# A nanobody against a nucleotide modification associated domain-containing protein

A phenylalanine stands out on the helical surface of this target, a bacterial nucleotide modification associated domain-containing protein. Around it lie aliphatic side chains, mixed with polar and charged ones.

The target sequence is: MSETVEQYTKVISKCREIFQKKTKDYGTAWRILRTSSLTDQIFIKAQRIRTIQETGHNKVGENIEDEFIGIINYCVMALIQLHEGENLALELDAEEAEKLYDKYTKNALDLMITKNHDYGEAWRDMRVSSLTDLILMKILRVKQIENNKGKTLISEGIDANYFDMLNYSVFALIHLTFKKEKNA

The binder, a nanobody (VHH), starts as: EVQLLESGGGEVQPGGSLRLSCAASGFTVSNAFMSWYRQAPGKQREWVSTIFSDGSITYAESVKGRFTISRDNAKNTLYLQMSSLRAEDTAVYYCATEKIVPSPSGERLAFYWGQGTLVTVKP

Predicted starting complex, target first:
Amino acid sequence: MSETVEQYTKVISKCREIFQKKTKDYGTAWRILRTSSLTDQIFIKAQRIRTIQETGHNKVGENIEDEFIGIINYCVMALIQLHEGENLALELDAEEAEKLYDKYTKNALDLMITKNHDYGEAWRDMRVSSLTDLILMKILRVKQIENNKGKTLISEGIDANYFDMLNYSVFALIHLTFKKEKNA
Amino acid sequence: EVQLLESGGGEVQPGGSLRLSCAASGFTVSNAFMSWYRQAPGKQREWVSTIFSDGSITYAESVKGRFTISRDNAKNTLYLQMSSLRAEDTAVYYCATEKIVPSPSGERLAFYWGQGTLVTVKP
């Protein structure tokens, strides 16, 4: 198992634990949300991160990790809504919710492995602020796609943006969790 | 070329109200991602609110329920209606738009900012 896959798995495990706790505490109330509402929440978190980064002050920096965890989990929820929405009950038990979480995080991992094989690990040399800007760019892209299709949401193309935001957030958490900066 | 011109700032008592305006040129506000930011003396610039091209709206928690973002497409103008103002709302308020633009290496996120308008809430 590569170091990258090990680090990725540890980050996702932490995100998964938080998702499980919130499911236990609040159920799957997010199932009524449109994907556009989930994207708005991702935007709010990315803006908080950007504000902290611009100051250089770290008073809220201890919570930047929580914001990226939130982005990851909202991306998983958006992927579930996009691909499973009409075929699932609004109320899922914890086991069903965890199975779906694991499905989409597995798909995100597989995508990362494929891209790393094809393009290397350029993200290891990127700053967390650059990864944050890429997340914001994907949010803008989702909003453009939704607007161009009128009011009808079509899953193709939009799901790639959620997978990218998920993976960029995992990369940011790897930077924040395992090293202050890459030591090379 | 994108230009953003803020107006409507001024001095106000606690609990008072102001309406900020941002006249945009070089693009159409209804097709854009429009935001208000603010910067208090000695502090970081912080995000306040965004209205998206699809009309959806988001607010920072510190202003939710007190501030209302809106746009007038005919006037190509963005607004921020501020009410229940507090001393901590004292800041220069900036209108902004963000766009994906081409670059030699692909795409990048471009920011366009106005020069700001000062809002002072007396202590």

Residues are numbered sequentially along each chain, without an antibody numbering scheme. All structures and binding effects here are computed predictions, and none is an experimental measurement. Each mutant is made from, and compared with, the best design so far, called the incumbent.

## CDR3 and the surface from Leu140 to Arg50

What does I100W do, given that the binder's Ile100 rests against the target's Met137, Leu140 and Arg141? The predicted effect is strongly negative, and the mutant has no reliable bound position. The indole is probably too bulky for the space isoleucine occupies.

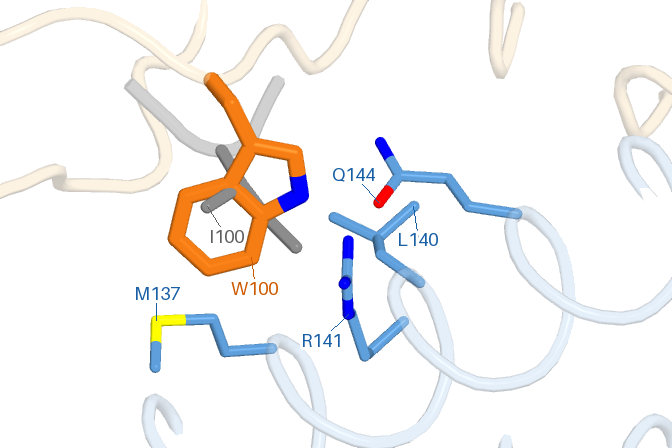
I100W is overlaid on the incumbent's pose, with the old side chain gray, the new one orange, and target Met137, Leu140, Arg141 and Gln144 blue. Here and below, any dashes link polar atoms that lie close in one sampled model; the text counts only contacts that most of the models share.

The binder's Leu109 lies against target Leu136 and Leu140, so how does L109W fare? It ranks far worse, with no dependable model of the complex. Tryptophan is also hydrophobic, which suggests that size or shape is the difficulty.

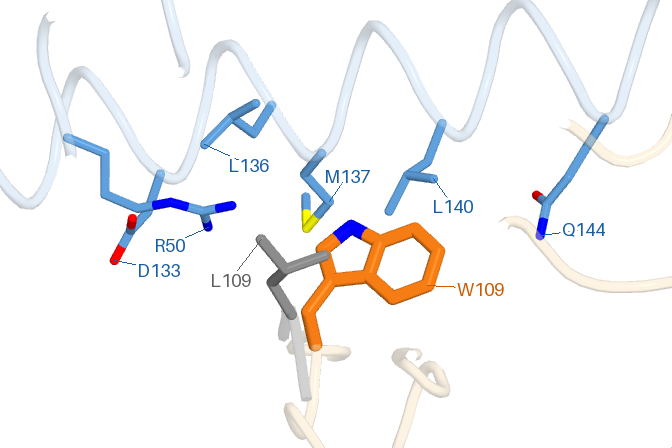
L109W is overlaid on the incumbent's pose near target Asp133, Leu136, Met137 and Leu140.

What happens when I100N puts an amide where isoleucine meets target Met137, Leu140 and Arg141? Computed binding goes down sharply, and the nanobody's placement becomes uncertain. Asparagine is near isoleucine in size but polar, so together with the tryptophan result this points to a need for moderate, nonpolar bulk.

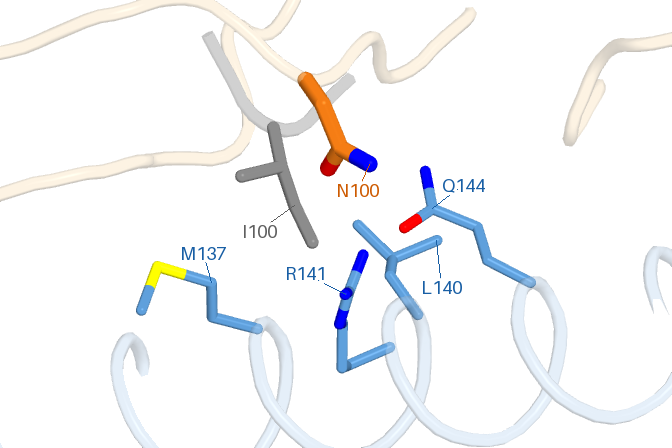
I100N is superimposed on the incumbent's pose beside target Met137, Leu140 and Arg141.

How does F111E change things, with an acid replacing the binder ring that leans on target Arg50? The mutant ranks far worse, and no trustworthy pose emerges to show a salt bridge. The binder's Glu98 already pairs with that arginine, so a second acid may crowd negative charge while giving up nonpolar packing.

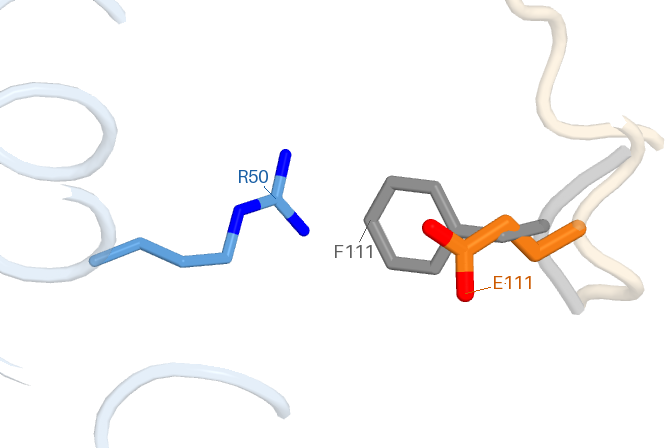
F111E is superimposed on the incumbent's pose next to target Arg50.

## CDR2 along Phe43 and Lys143

The binder's Asp54 forms a salt bridge with target Lys143 but sits near the like-charged Glu146, so what follows from D54L? Computed binding falls steeply, leaving no credible docked arrangement. Losing the salt bridge apparently costs much more than any relief from repulsion returns.

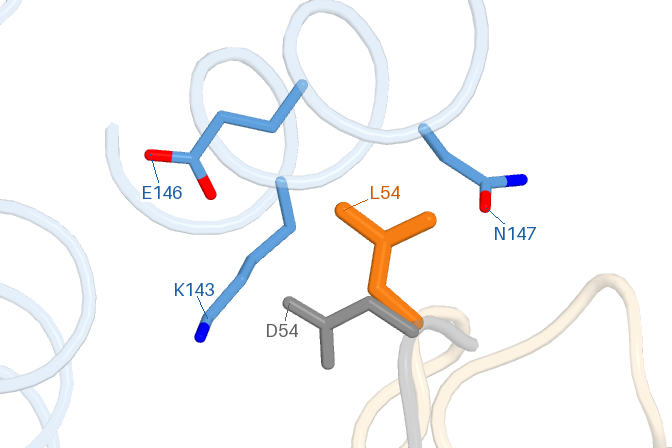
D54L is placed on the incumbent's pose with target Lys143, Glu146 and Asn147.

What comes of T58P, where the binder's threonine touches target Asp40 and Ile44? The predicted effect is positive, and this mutant becomes the incumbent. Pro58 lies against target Phe43 and Ile44. Its compact nonpolar ring plausibly suits that pair, and it may also steady the backbone.

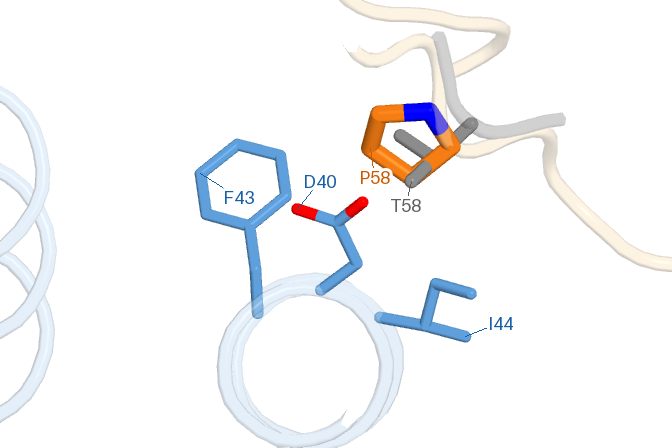
T58P is shown with target Asp40, Phe43 and Ile44.

The binder's Phe52 contacts target Phe43 and Lys143, so how does F52M compare? It ranks about the same, and the incumbent keeps phenylalanine. Met52 reaches both partners, while a salt bridge appears elsewhere between binder Arg45 and target Glu54. A sizeable nonpolar side chain seems sufficient here, aromatic or not.

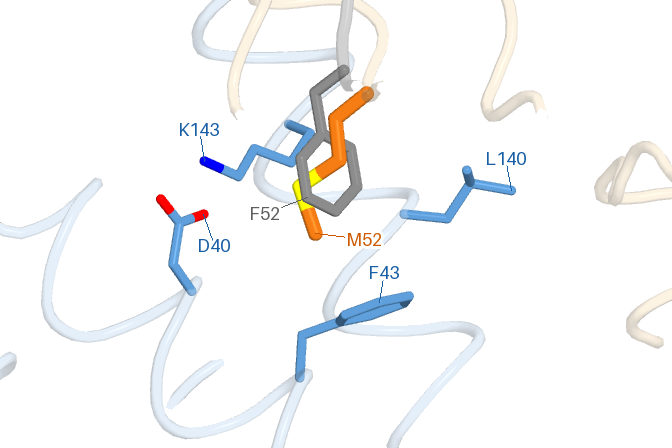
F52M is shown among target Asp40, Phe43, Leu140 and Lys143.

What if P58M puts a flexible chain in place of the proline lying on target Phe43 and Ile44? Computed binding goes down a long way, and the complex cannot be modelled with confidence. Nonpolar character alone seems insufficient, perhaps because methionine is too long and mobile for this spot.

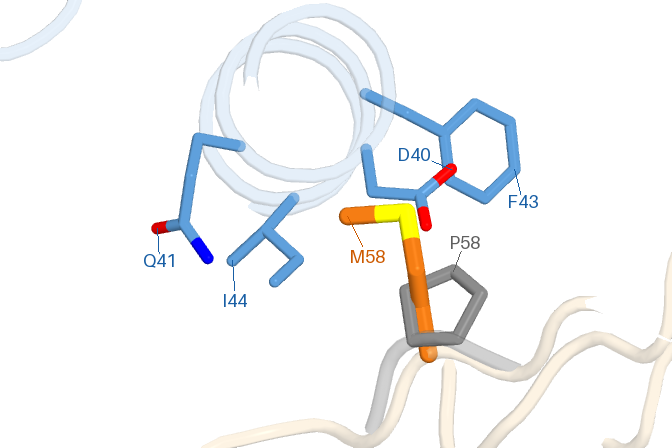
P58M is overlaid on the incumbent's pose by target Asp40, Gln41, Phe43 and Ile44.

The binder's Ser56 hydrogen-bonds to target Lys143, so what does S56D bring? Computed binding is essentially unchanged, and serine stays. Asp56 forms a salt bridge with Lys143 but also presses against the target's negatively charged Asp40, and binder Leu109 loses a contact with target Met137. The gains and costs may simply cancel.

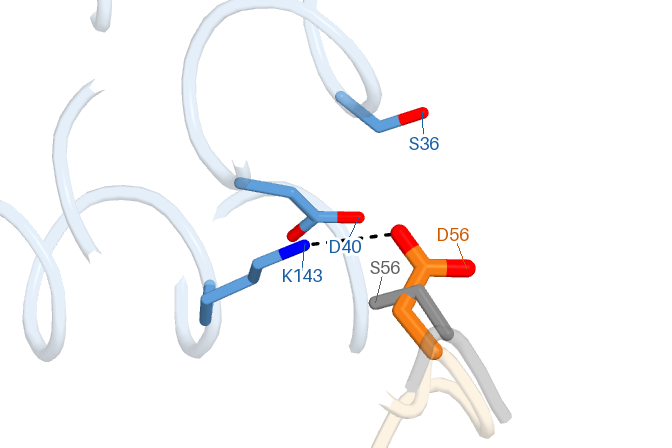
S56D is shown with target Ser36, Asp40 and Lys143.

How does D54W fare, with a large aromatic replacing the aspartate that pairs with target Lys143 near Glu146? It ranks far worse and yields no reliable pose. Two different hydrophobic replacements now give the same result, which suggests that the negative charge is what matters.

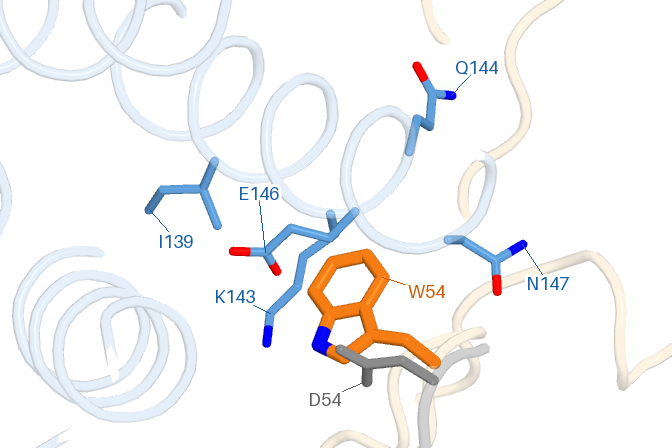
D54W is placed on the incumbent's pose near target Ile139, Lys143, Glu146 and Asn147.

## CDR3 beside Arg50

What is the effect of F111I, which trades the binder's ring against target Arg50 for a branched aliphatic group? Computed binding goes up, and F111I joins T58P in the incumbent. Ile111 only grazes Arg50, so direct contacts do not explain the gain. Isoleucine may support the loop's conformation while keeping the nonpolar character that glutamate lacks.

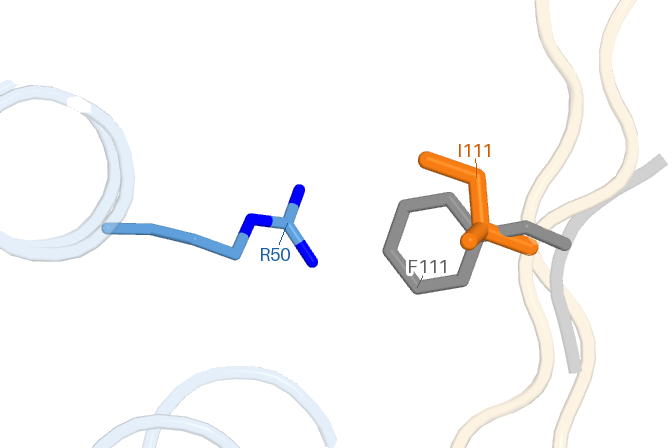
F111I is shown beside target Arg50.

## CDR1 and CDR2 around Phe43

What does F52S do to a binder whose phenylalanine spans target Phe43 and Lys143? The predicted effect is large and negative. Ser52 still touches Lys143 but no longer reaches Phe43. Since methionine keeps both contacts and holds its rank, nonpolar coverage of Phe43 is probably this position's main job.

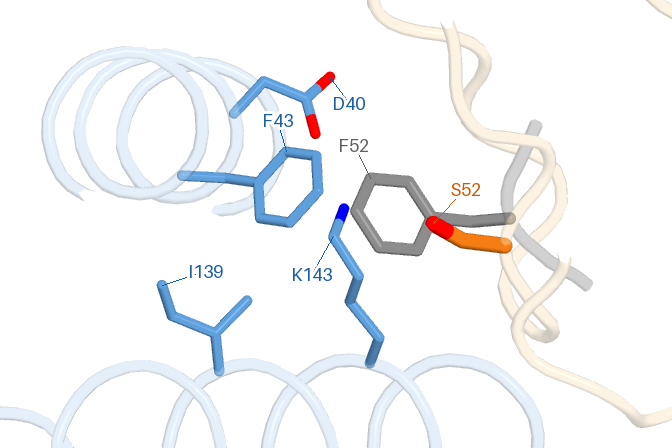
F52S is shown with target Asp40, Phe43, Ile139 and Lys143.

The incumbent's Pro58 now touches target Asp40, Phe43 and Ile44, so where does P58A land? It ranks far worse, without a convincing bound structure. Alanine presumably fills too little space and lacks the backbone restraint of proline or, to a lesser degree, branched threonine. With methionine also faring poorly, the fit looks narrow.

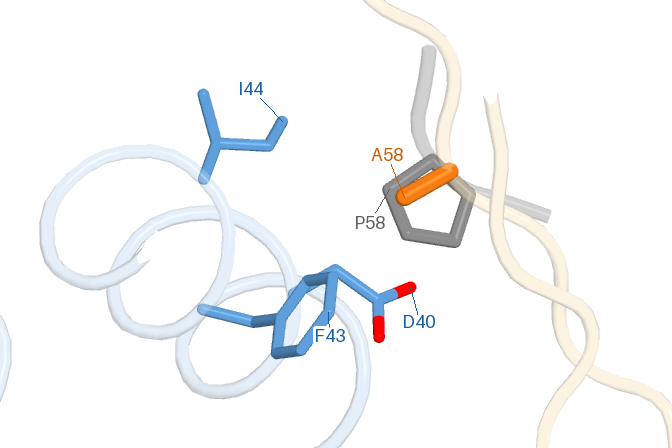
P58A is shown facing target Asp40, Phe43 and Ile44.

What happens when F52K introduces a positive charge where the binder's ring meets target Phe43 and Lys143? Computed binding drops heavily, and the pose is left in doubt. Lysine is long and flexible like methionine, so the likely trouble is its charged tip, close to both a hydrophobic ring and another lysine.

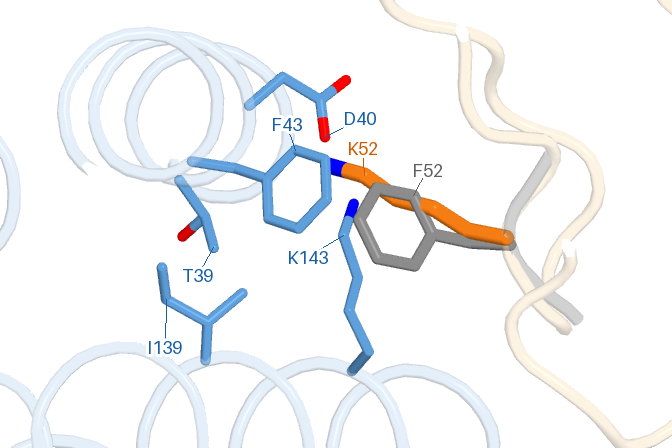
F52K is superimposed on the incumbent's pose among target Asp40, Phe43, Ile139 and Lys143.

In CDR1, the binder's Phe33 sits against target Phe43 and Leu140, so how does F33K rank? It comes out far worse, with no well-defined complex. The mutation probably removes a broad hydrophobic contact and puts a charge where water cannot easily reach it.

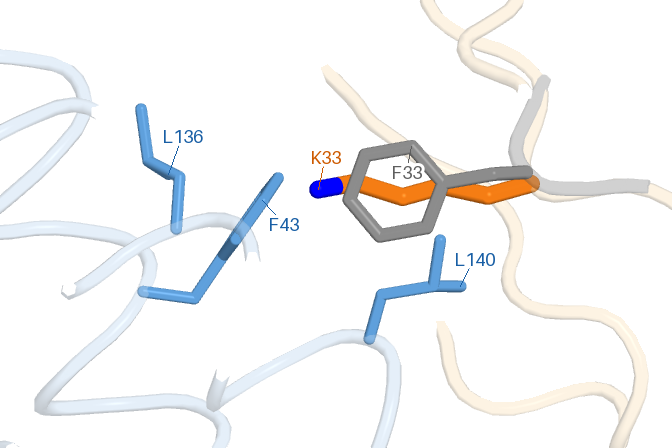
F33K is overlaid on the incumbent's pose with target Phe43, Leu136 and Leu140.

What about T50Y, which swaps the binder's small threonine on target Phe43 for an aromatic ring? The predicted effect is strongly negative, and the modelled placement is unreliable. Binder Phe33, Trp47 and Phe52 already gather around this part of the target, so there may be no room for another ring.

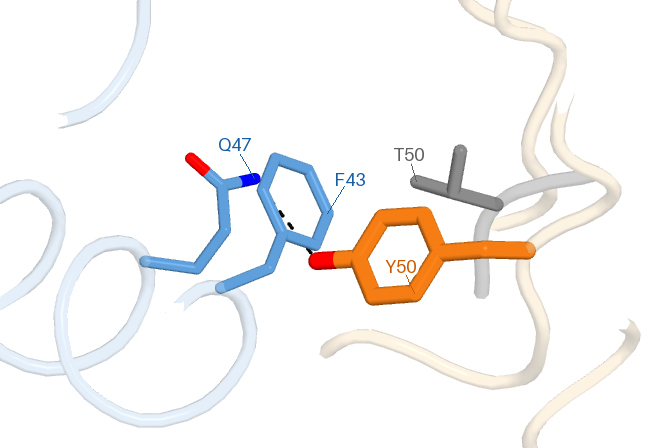
T50Y is shown near target Phe43 and Gln47.

## The base of CDR3

The binder's Glu98 makes a salt bridge with target Arg50, so what results from E98M? The mutant ranks better and becomes the incumbent. Met98 only brushes target Gln47, Leu136 and Leu140. Elsewhere, binder Phe33 gains a contact with target Gln144 and binder Leu109 with target Asp133, while binder Tyr37 loses its hydrogen bond to Arg50. An uncharged side chain may be easier to bury near the two leucines, though the benefit could also come from the wider adjustment of the interface.

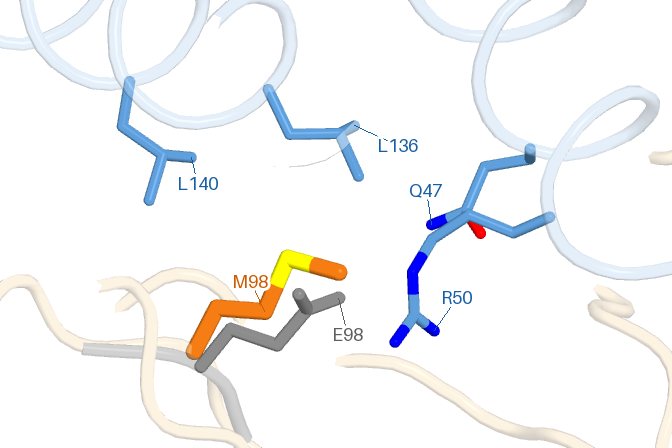
E98M is shown with target Gln47, Arg50, Leu136 and Leu140.

## The interface as a whole

The best design of the series carries T58P/E98M/F111I. It ranks far better than the start, and its interface is predicted with confidence.

Its sequence is: EVQLLESGGGEVQPGGSLRLSCAASGFTVSNAFMSWYRQAPGKQREWVSTIFSDGSIPYAESVKGRFTISRDNAKNTLYLQMSSLRAEDTAVYYCATMKIVPSPSGERLAIYWGQGTLVTVKP

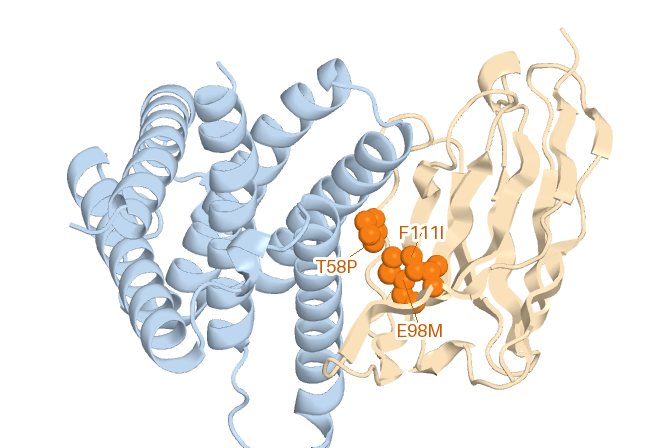
The whole complex is shown with the target pale blue, the binder pale orange and the T58P/E98M/F111I side chains as orange spheres.

What does this target want from a binder? The predictions favor closely fitted nonpolar side chains over its Phe43, Ile44, Leu136, Met137 and Leu140. On the binder, that means phenylalanine at 33, phenylalanine or methionine at 52, proline at 58, a small residue such as threonine at 50, and medium aliphatic groups like Ile100 and Leu109. At 98 and 111, methionine and isoleucine are preferred to glutamate despite the nearby target Arg50, although neither makes much direct contact.

The charge most clearly favored is binder Asp54, paired with target Lys143, while either serine or aspartate serves at 56. In the final model, binder Tyr37 also hydrogen-bonds to target Gln47, binder Trp47 covers target Phe43, Ile44 and Gln47, and binder Glu107 pairs with target Arg141, but no mutant tests these positions.

The predictions argue against large aromatics at binder positions 50, 100 and 109, lysine at 33 or 52, small polar groups at 52 or 100, alanine or methionine at 58, and a hydrophobic replacement for Asp54.